Engineer: An arginine on a helix stands out at this site, next to a short strand and two acidic residues. The target is an HTH gntR-type domain-containing protein from Nonomuraea, possibly just one domain of it, and the binder is a nanobody.

Target: MSGRGTFVGPEDVPRVSRTVRPYERIAADIAQRIRAGELRPDFPIPSETTLMQQYDVAKGTVRRAVALLRGQGWVFTVEKRGSYVSQSEDWPEG

Starting nanobody: QVQLVESGGGLVQAGGSLRLSCAASERDVVIHGMGWFRQAPGKEREFVAAIRLKRGRTDYADSVKGRFTISRDNNKNTISLQMNSLKPEDTAVYYCAAMTYLERDFLEKYFDHWGQGTQVTVSS

Analyst: Every structure and binding outcome here is a computer prediction, with nothing measured. Numbering runs sequentially along each chain. The nanobody's CDR3 lies across the target's helical A67, R70 and G71 and its F76 to E79 stretch. CDR1 reaches the same helix, and CDR2 meets target Q87 and D90. Each candidate is compared with the reference, the best design so far.

Engineer: If the starting nanobody acquires Y101E in CDR3, which way does binding move?

Analyst: Sharply downward, by prediction. The tyrosine rests against target A67, R70 and G71, and with glutamate no reliable complex emerges. Losing a broad ring over that helix probably costs more than the new charge repays here.

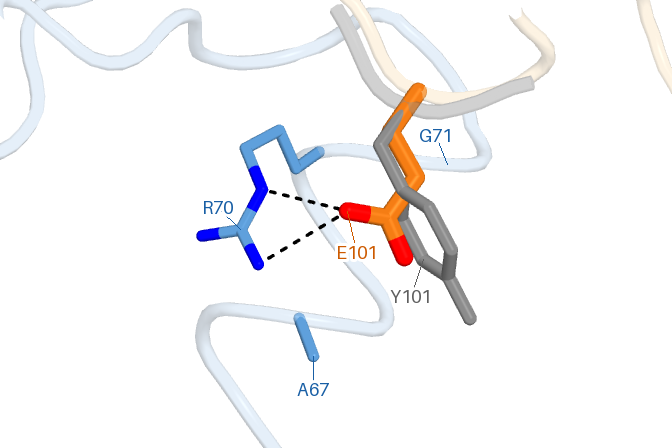
Y101E beside target A67, R70 and G71, with the old side chain gray, the new one orange and target residues blue. Here and below, any dashes link polar atoms that lie close in one sampled model; the text follows the consensus of the predictions, so the two can differ.

Engineer: Is K109H, also in CDR3, a gain-of-binding mutation?

Analyst: Yes, it is predicted to gain binding, and it becomes the reference. The lysine's salt bridge with target E79 gives way to a histidine hydrogen bond, while binder L107 and Y110 settle against E79. A closer fit around that glutamate may outweigh a flexible charge pair.

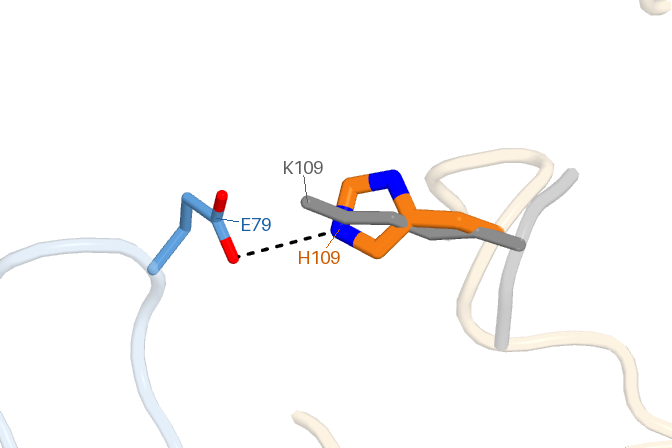
K109H beside target E79.

Engineer: What do you expect H32Y+T100Y+Y101P to do to binding strength?

Analyst: Probably weaken it greatly. In the reference, CDR1's H32 hydrogen-bonds to the backbone of target R70 and G71, binder T100 grazes G71, and Y101 covers the helix. The candidate has no dependable placement. Added bulk or proline's rigid backbone could be responsible.

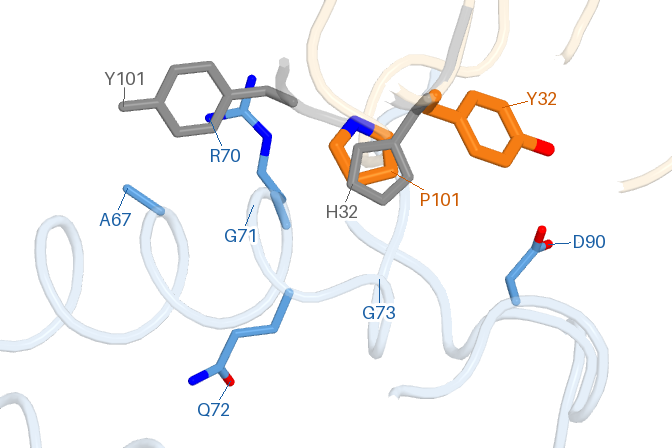
H32Y and Y101P laid onto the reference pose, near target A67, R70 and G71.

Engineer: Which direction does binding take with K54S+Y101F+R104K?

Analyst: Steeply downward, most likely. CDR2's K54 hydrogen-bonds to the backbone of target D90, while CDR3's R104 lies against target F76 and V78 and pairs its backbone with T77. Two of the swaps look conservative, yet the complex becomes uncertain, and no single mutation can be blamed.

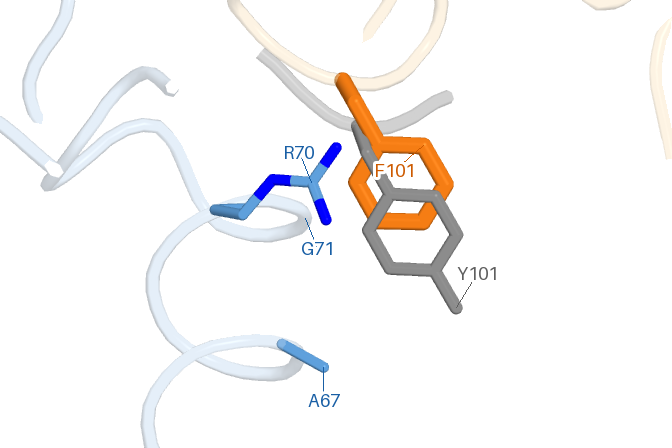
Y101F beside target A67, R70 and G71.

Engineer: Does Y101E count as a gain now that the reference carries H109?

Analyst: No, the predicted loss is again large. The ring leaves target A67, R70 and G71, and no convincing arrangement results. The histidine at the other end of the site evidently does not compensate.

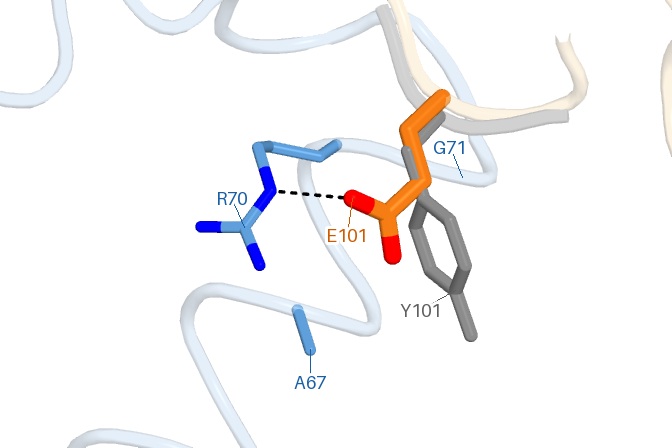
Y101E with target A67, R70 and G71.

Engineer: What should R104H+L107Y+Y110N, all in CDR3, do to binding?

Analyst: Probably strengthen it, and all three carry forward. H104 keeps the arginine's contacts with target F76 and V78 and its backbone hydrogen bond to T77, so that position needs no long cation. Y107 leans on target E79 as the leucine does, and binder E103 gains contact with T77. N110 gives up the tyrosine's hold on E79, which appears dispensable. The credit belongs to the set.

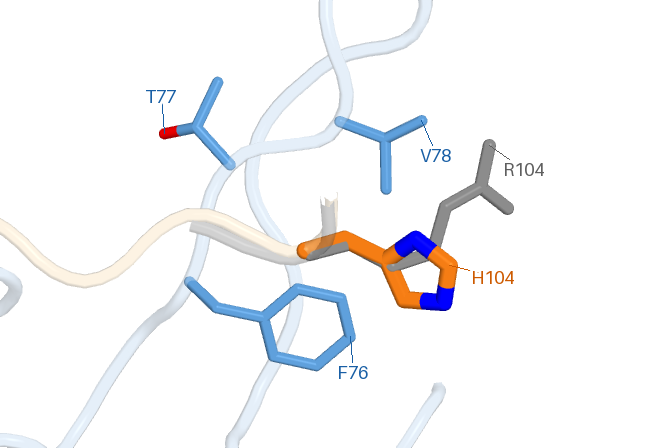
R104H beside target F76, T77 and V78.

Engineer: Where does binding go if this reference acquires Y101F+L102P+H109K?

Analyst: Far down, in the prediction. CDR3's L102 makes backbone hydrogen bonds with target R70 and T77, and its side chain touches G73, F76 and D90. Proline has no amide hydrogen to donate, which could explain why the binder finds no settled position. However, Y101 also loses its hydroxyl, and the histidine bonded to target E79 reverts.

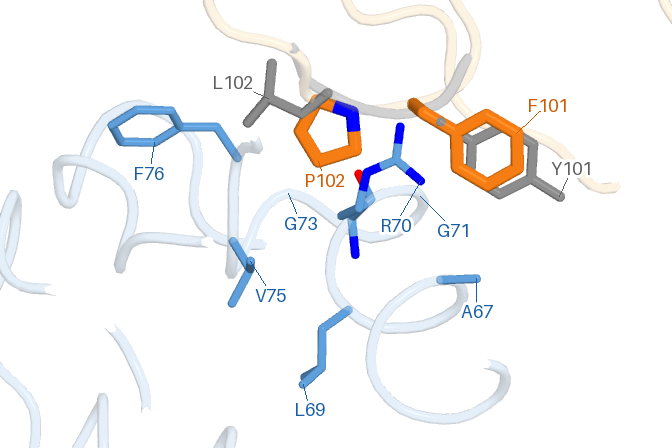
L102P and Y101F laid onto the reference pose, near target A67, R70, G71 and F76.

Engineer: Is Y101E a gain in the reference with H104, Y107 and N110?

Analyst: No, it is predicted to lose heavily. This time the glutamate does have a modelled role, lying along target R70 and forming a salt bridge, but the contacts with A67 and G71 vanish. Binder E103 already pairs with R70 in the reference, so a second acid may add little.

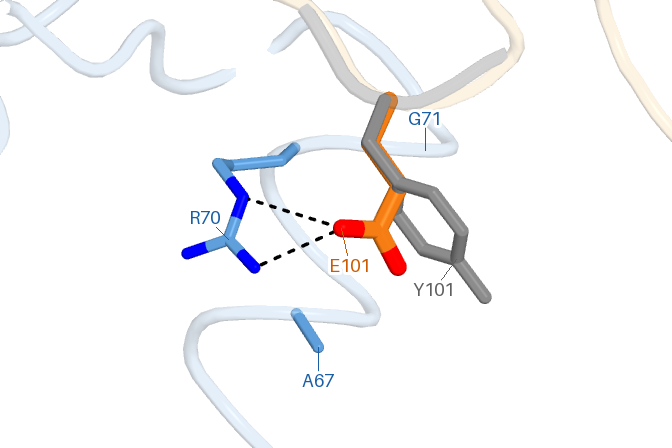
Y101E near target A67, R70 and G71.

Engineer: What would E103W in CDR3 do to binding strength?

Analyst: Probably weaken it. Tryptophan spreads across target R70, T77 and E79, and binder H109 gains contact with E79, but the salt bridge to R70 is gone. The extra surface apparently fails to make up for leaving that arginine without its acidic partner.

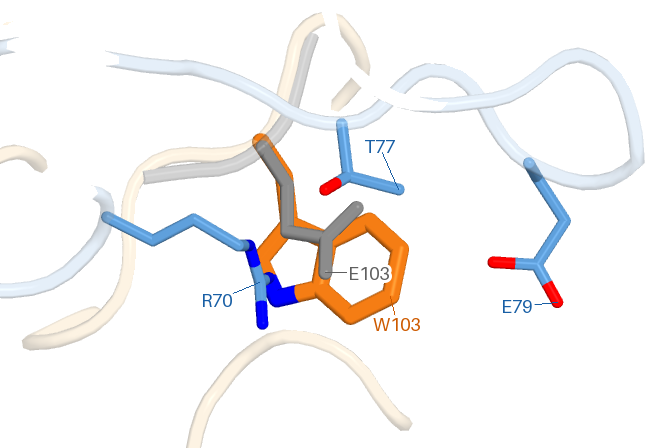
E103W beside target R70, T77 and E79.

Engineer: Which way does L102K move binding?

Analyst: Downward, most likely. Lysine keeps the backbone bonds and the leucine's neighbours, adding contact with target V75, a hydrogen bond to S86 and a salt bridge with D90. Binder K54 also bonds to the backbone of target W91. But in CDR2, R52 loses its own bridge to D90, and R55 no longer rests on Q87 and D90. The lysine may be competing for an acid that already has partners.

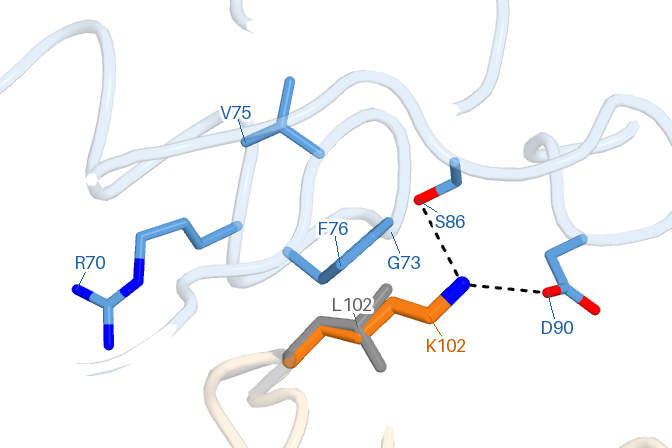
L102K among target R70, F76, S86 and D90.

Engineer: Should H32K+Y101M+L102R be considered a gain?

Analyst: No, a large loss is expected. It replaces the histidine bonded to the target helix, the ring covering that helix and the leucine against F76, and no trustworthy complex remains. Two new positive charges near target R70 may contribute.

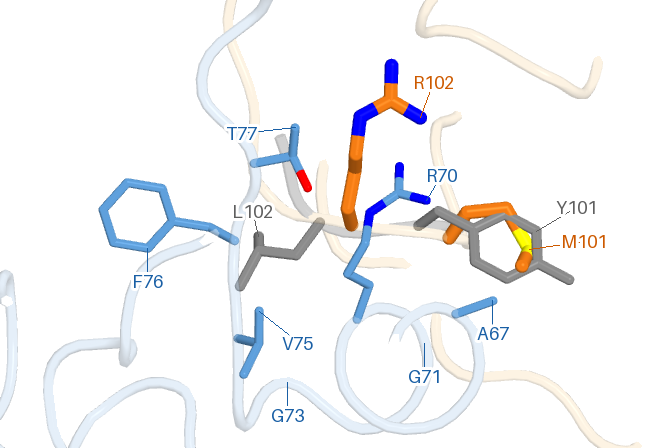
L102R and Y101M laid onto the reference pose, near target R70, G71, F76 and T77.

Engineer: What do you expect from Y101H+L102F+H104R?

Analyst: Much weaker predicted binding, with no clear docking arrangement. Arginine at binder position 104 sits against target F76 and V78 in earlier references, so suspicion falls more on the other two. Histidine may cover the helix less well, and phenylalanine may crowd the leucine's space beside target G73 and F76.

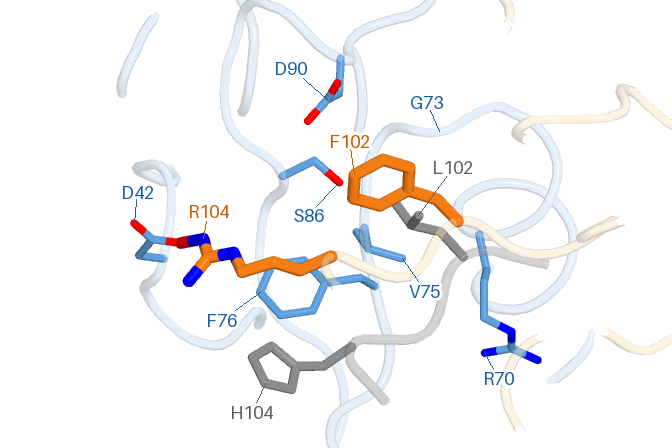
L102F and H104R with target R70, G73, F76 and D90.

Engineer: If the reference acquires R52Y+Y101R+E103D, where does binding head?

Analyst: Strongly downward, by prediction, and the binder's placement becomes doubtful. R52Y removes a salt bridge with target D90, E103D shortens the acid reaching target R70, and Y101R puts a like charge beside that arginine. Any of these could hurt.

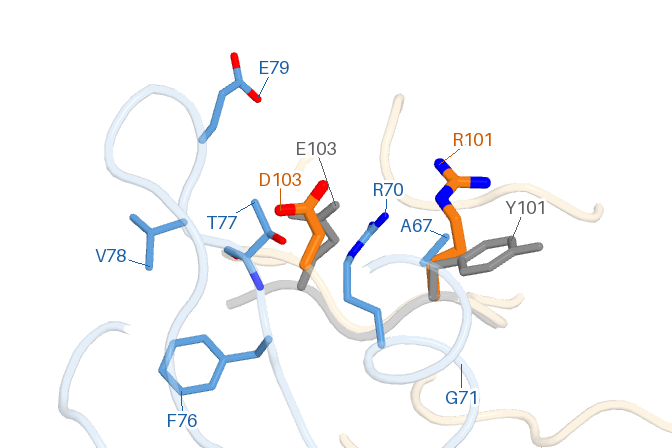
E103D and Y101R laid onto the reference pose, near target A67, R70, G71 and T77.

Engineer: Is G33A+Y101E+E103W a gain-of-binding candidate?

Analyst: Yes, it is predicted to gain, and it becomes the reference. E101 forms the salt bridge with target R70, W103 spreads over R70, T77 and E79, and binder H109 adds contact with E79. This comes despite binder R52 losing its bridge to target D90 and R55 fitting less closely there.

Engineer: How does that square with Y101E and E103W each losing separately?

Analyst: They plausibly cover each other's losses. The acid moves from position 103 to 101, so R70 keeps a partner and the loop keeps a large ring against the target. A33 in CDR1 makes no steady target contact but might influence loop shape. The pair never appears without it, so its share is unknown.

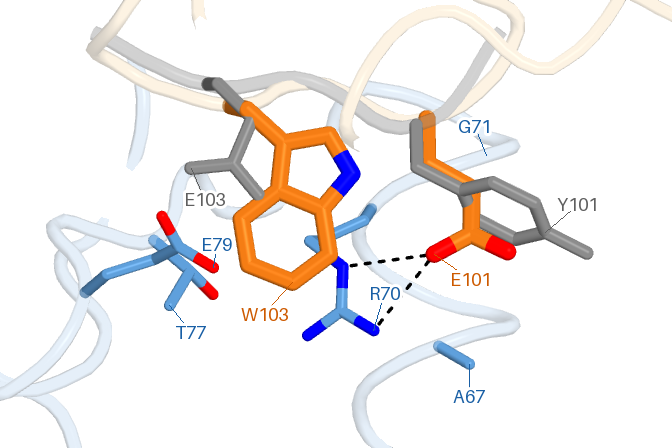
Y101E and E103W with target A67, R70, G71, T77 and E79.

Engineer: What would T100V+E101F+Y107V do to binding strength?

Analyst: Probably weaken it severely. F101 reaches target A67 and G71 but abandons the salt bridge with R70, and V107 only skims target E79. V100 stays as marginal as the threonine. Binder R52 and R55 recover their D90 contacts, while L102 gains a hydrogen bond involving R70 and loses touch with D90. The result fits R70 needing an acid, though the smaller side chain at 107 may matter too.

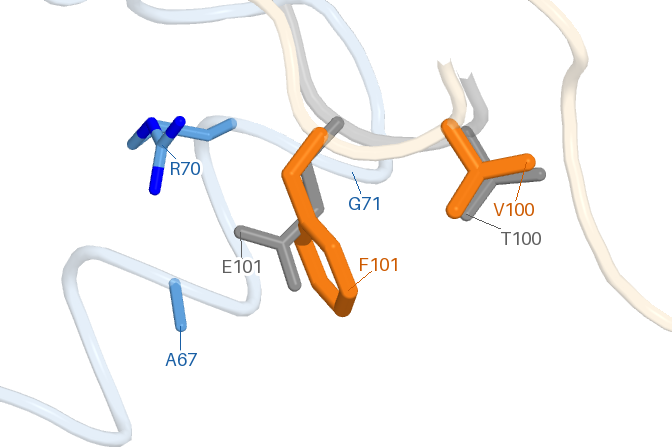
E101F and T100V beside target A67, R70 and G71.

Engineer: Which direction does T100Y+E101D+D105V take binding?

Analyst: A long way down, most likely, with no credible complex. Binder T100 only brushes the helix, and D105 only brushes target V78 and E79, so their contacts explain little. Aspartate may be too short to pair well with R70, or the other swaps may distort CDR3.

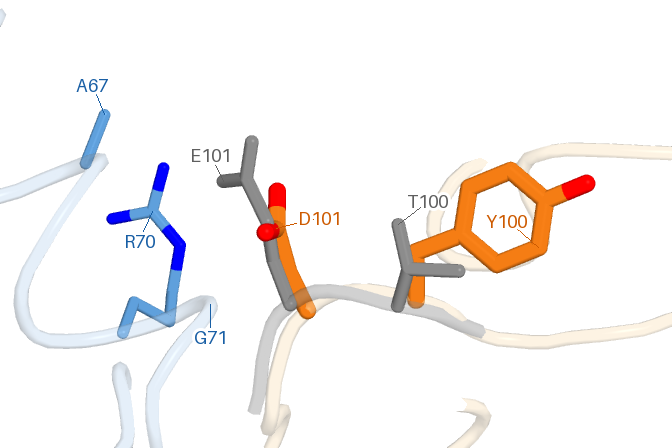
E101D and T100Y near target A67, R70 and G71.

Engineer: Does L102G qualify as a gain?

Analyst: No, the predicted loss is large, and the binder has no well-defined position. In this reference the leucine nestles against target R70, F76 and D90 while its backbone bonds to R70 and T77. Glycine could in principle make those bonds, so the likely costs are the missing side chain and a looser loop.

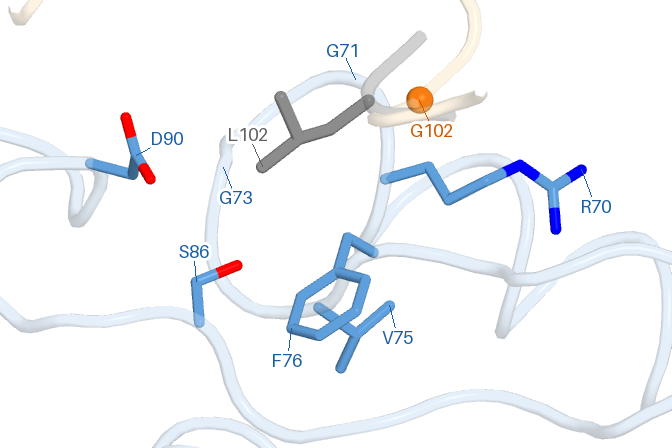
L102G laid onto the reference pose, near target R70, F76 and D90.

Engineer: Which design comes out best overall?

Analyst: The one carrying G33A+Y101E+E103W+R104H+L107Y+K109H+Y110N. Its predicted binding is far better than the starting nanobody's, and its interface is modelled with confidence.

Best nanobody: QVQLVESGGGLVQAGGSLRLSCAASERDVVIHAMGWFRQAPGKEREFVAAIRLKRGRTDYADSVKGRFTISRDNNKNTISLQMNSLKPEDTAVYYCAAMTELWHDFYEHNFDHWGQGTQVTVSS

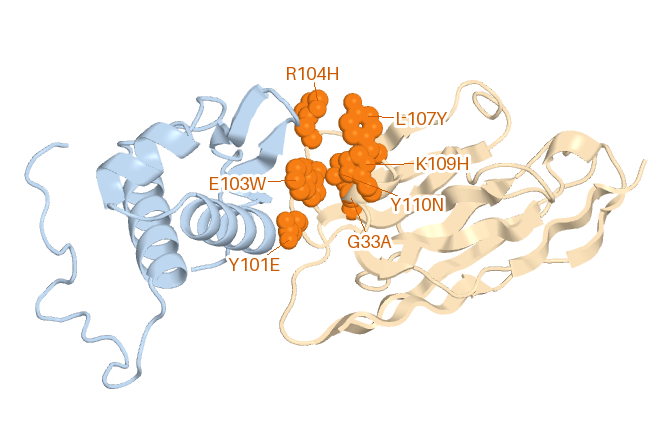
The whole final complex, with the target pale blue, the binder pale orange and side chains that differ from the start as orange spheres.

Engineer: So what does this target want from a binder?

Analyst: The predictions favor a CDR3 that gives target R70 one glutamate partner with a large aromatic residue nearby, best seen as E101 and W103 in a design that also has A33. Between them they favor leucine at 102, against target F76, with its backbone bonded to R70 and T77. Binder H104 extends the backbone pairing and covers F76 and V78, while Y107 and H109 fit around target E79. Outside CDR3, the best design keeps H32 bonded to the helix backbone, and K54 and R55 engaging target D90.

The predictions disfavor leaving R70 without an acid, trading the ring at 101 for a second acid, and putting lysine or glycine at 102. Proline or larger residues at 102 and tyrosine at 100 also look risky, though they appear only alongside other mutations. Above all, positions 101 and 103 are best judged together, since a mutation that loses alone can belong to a favored combination.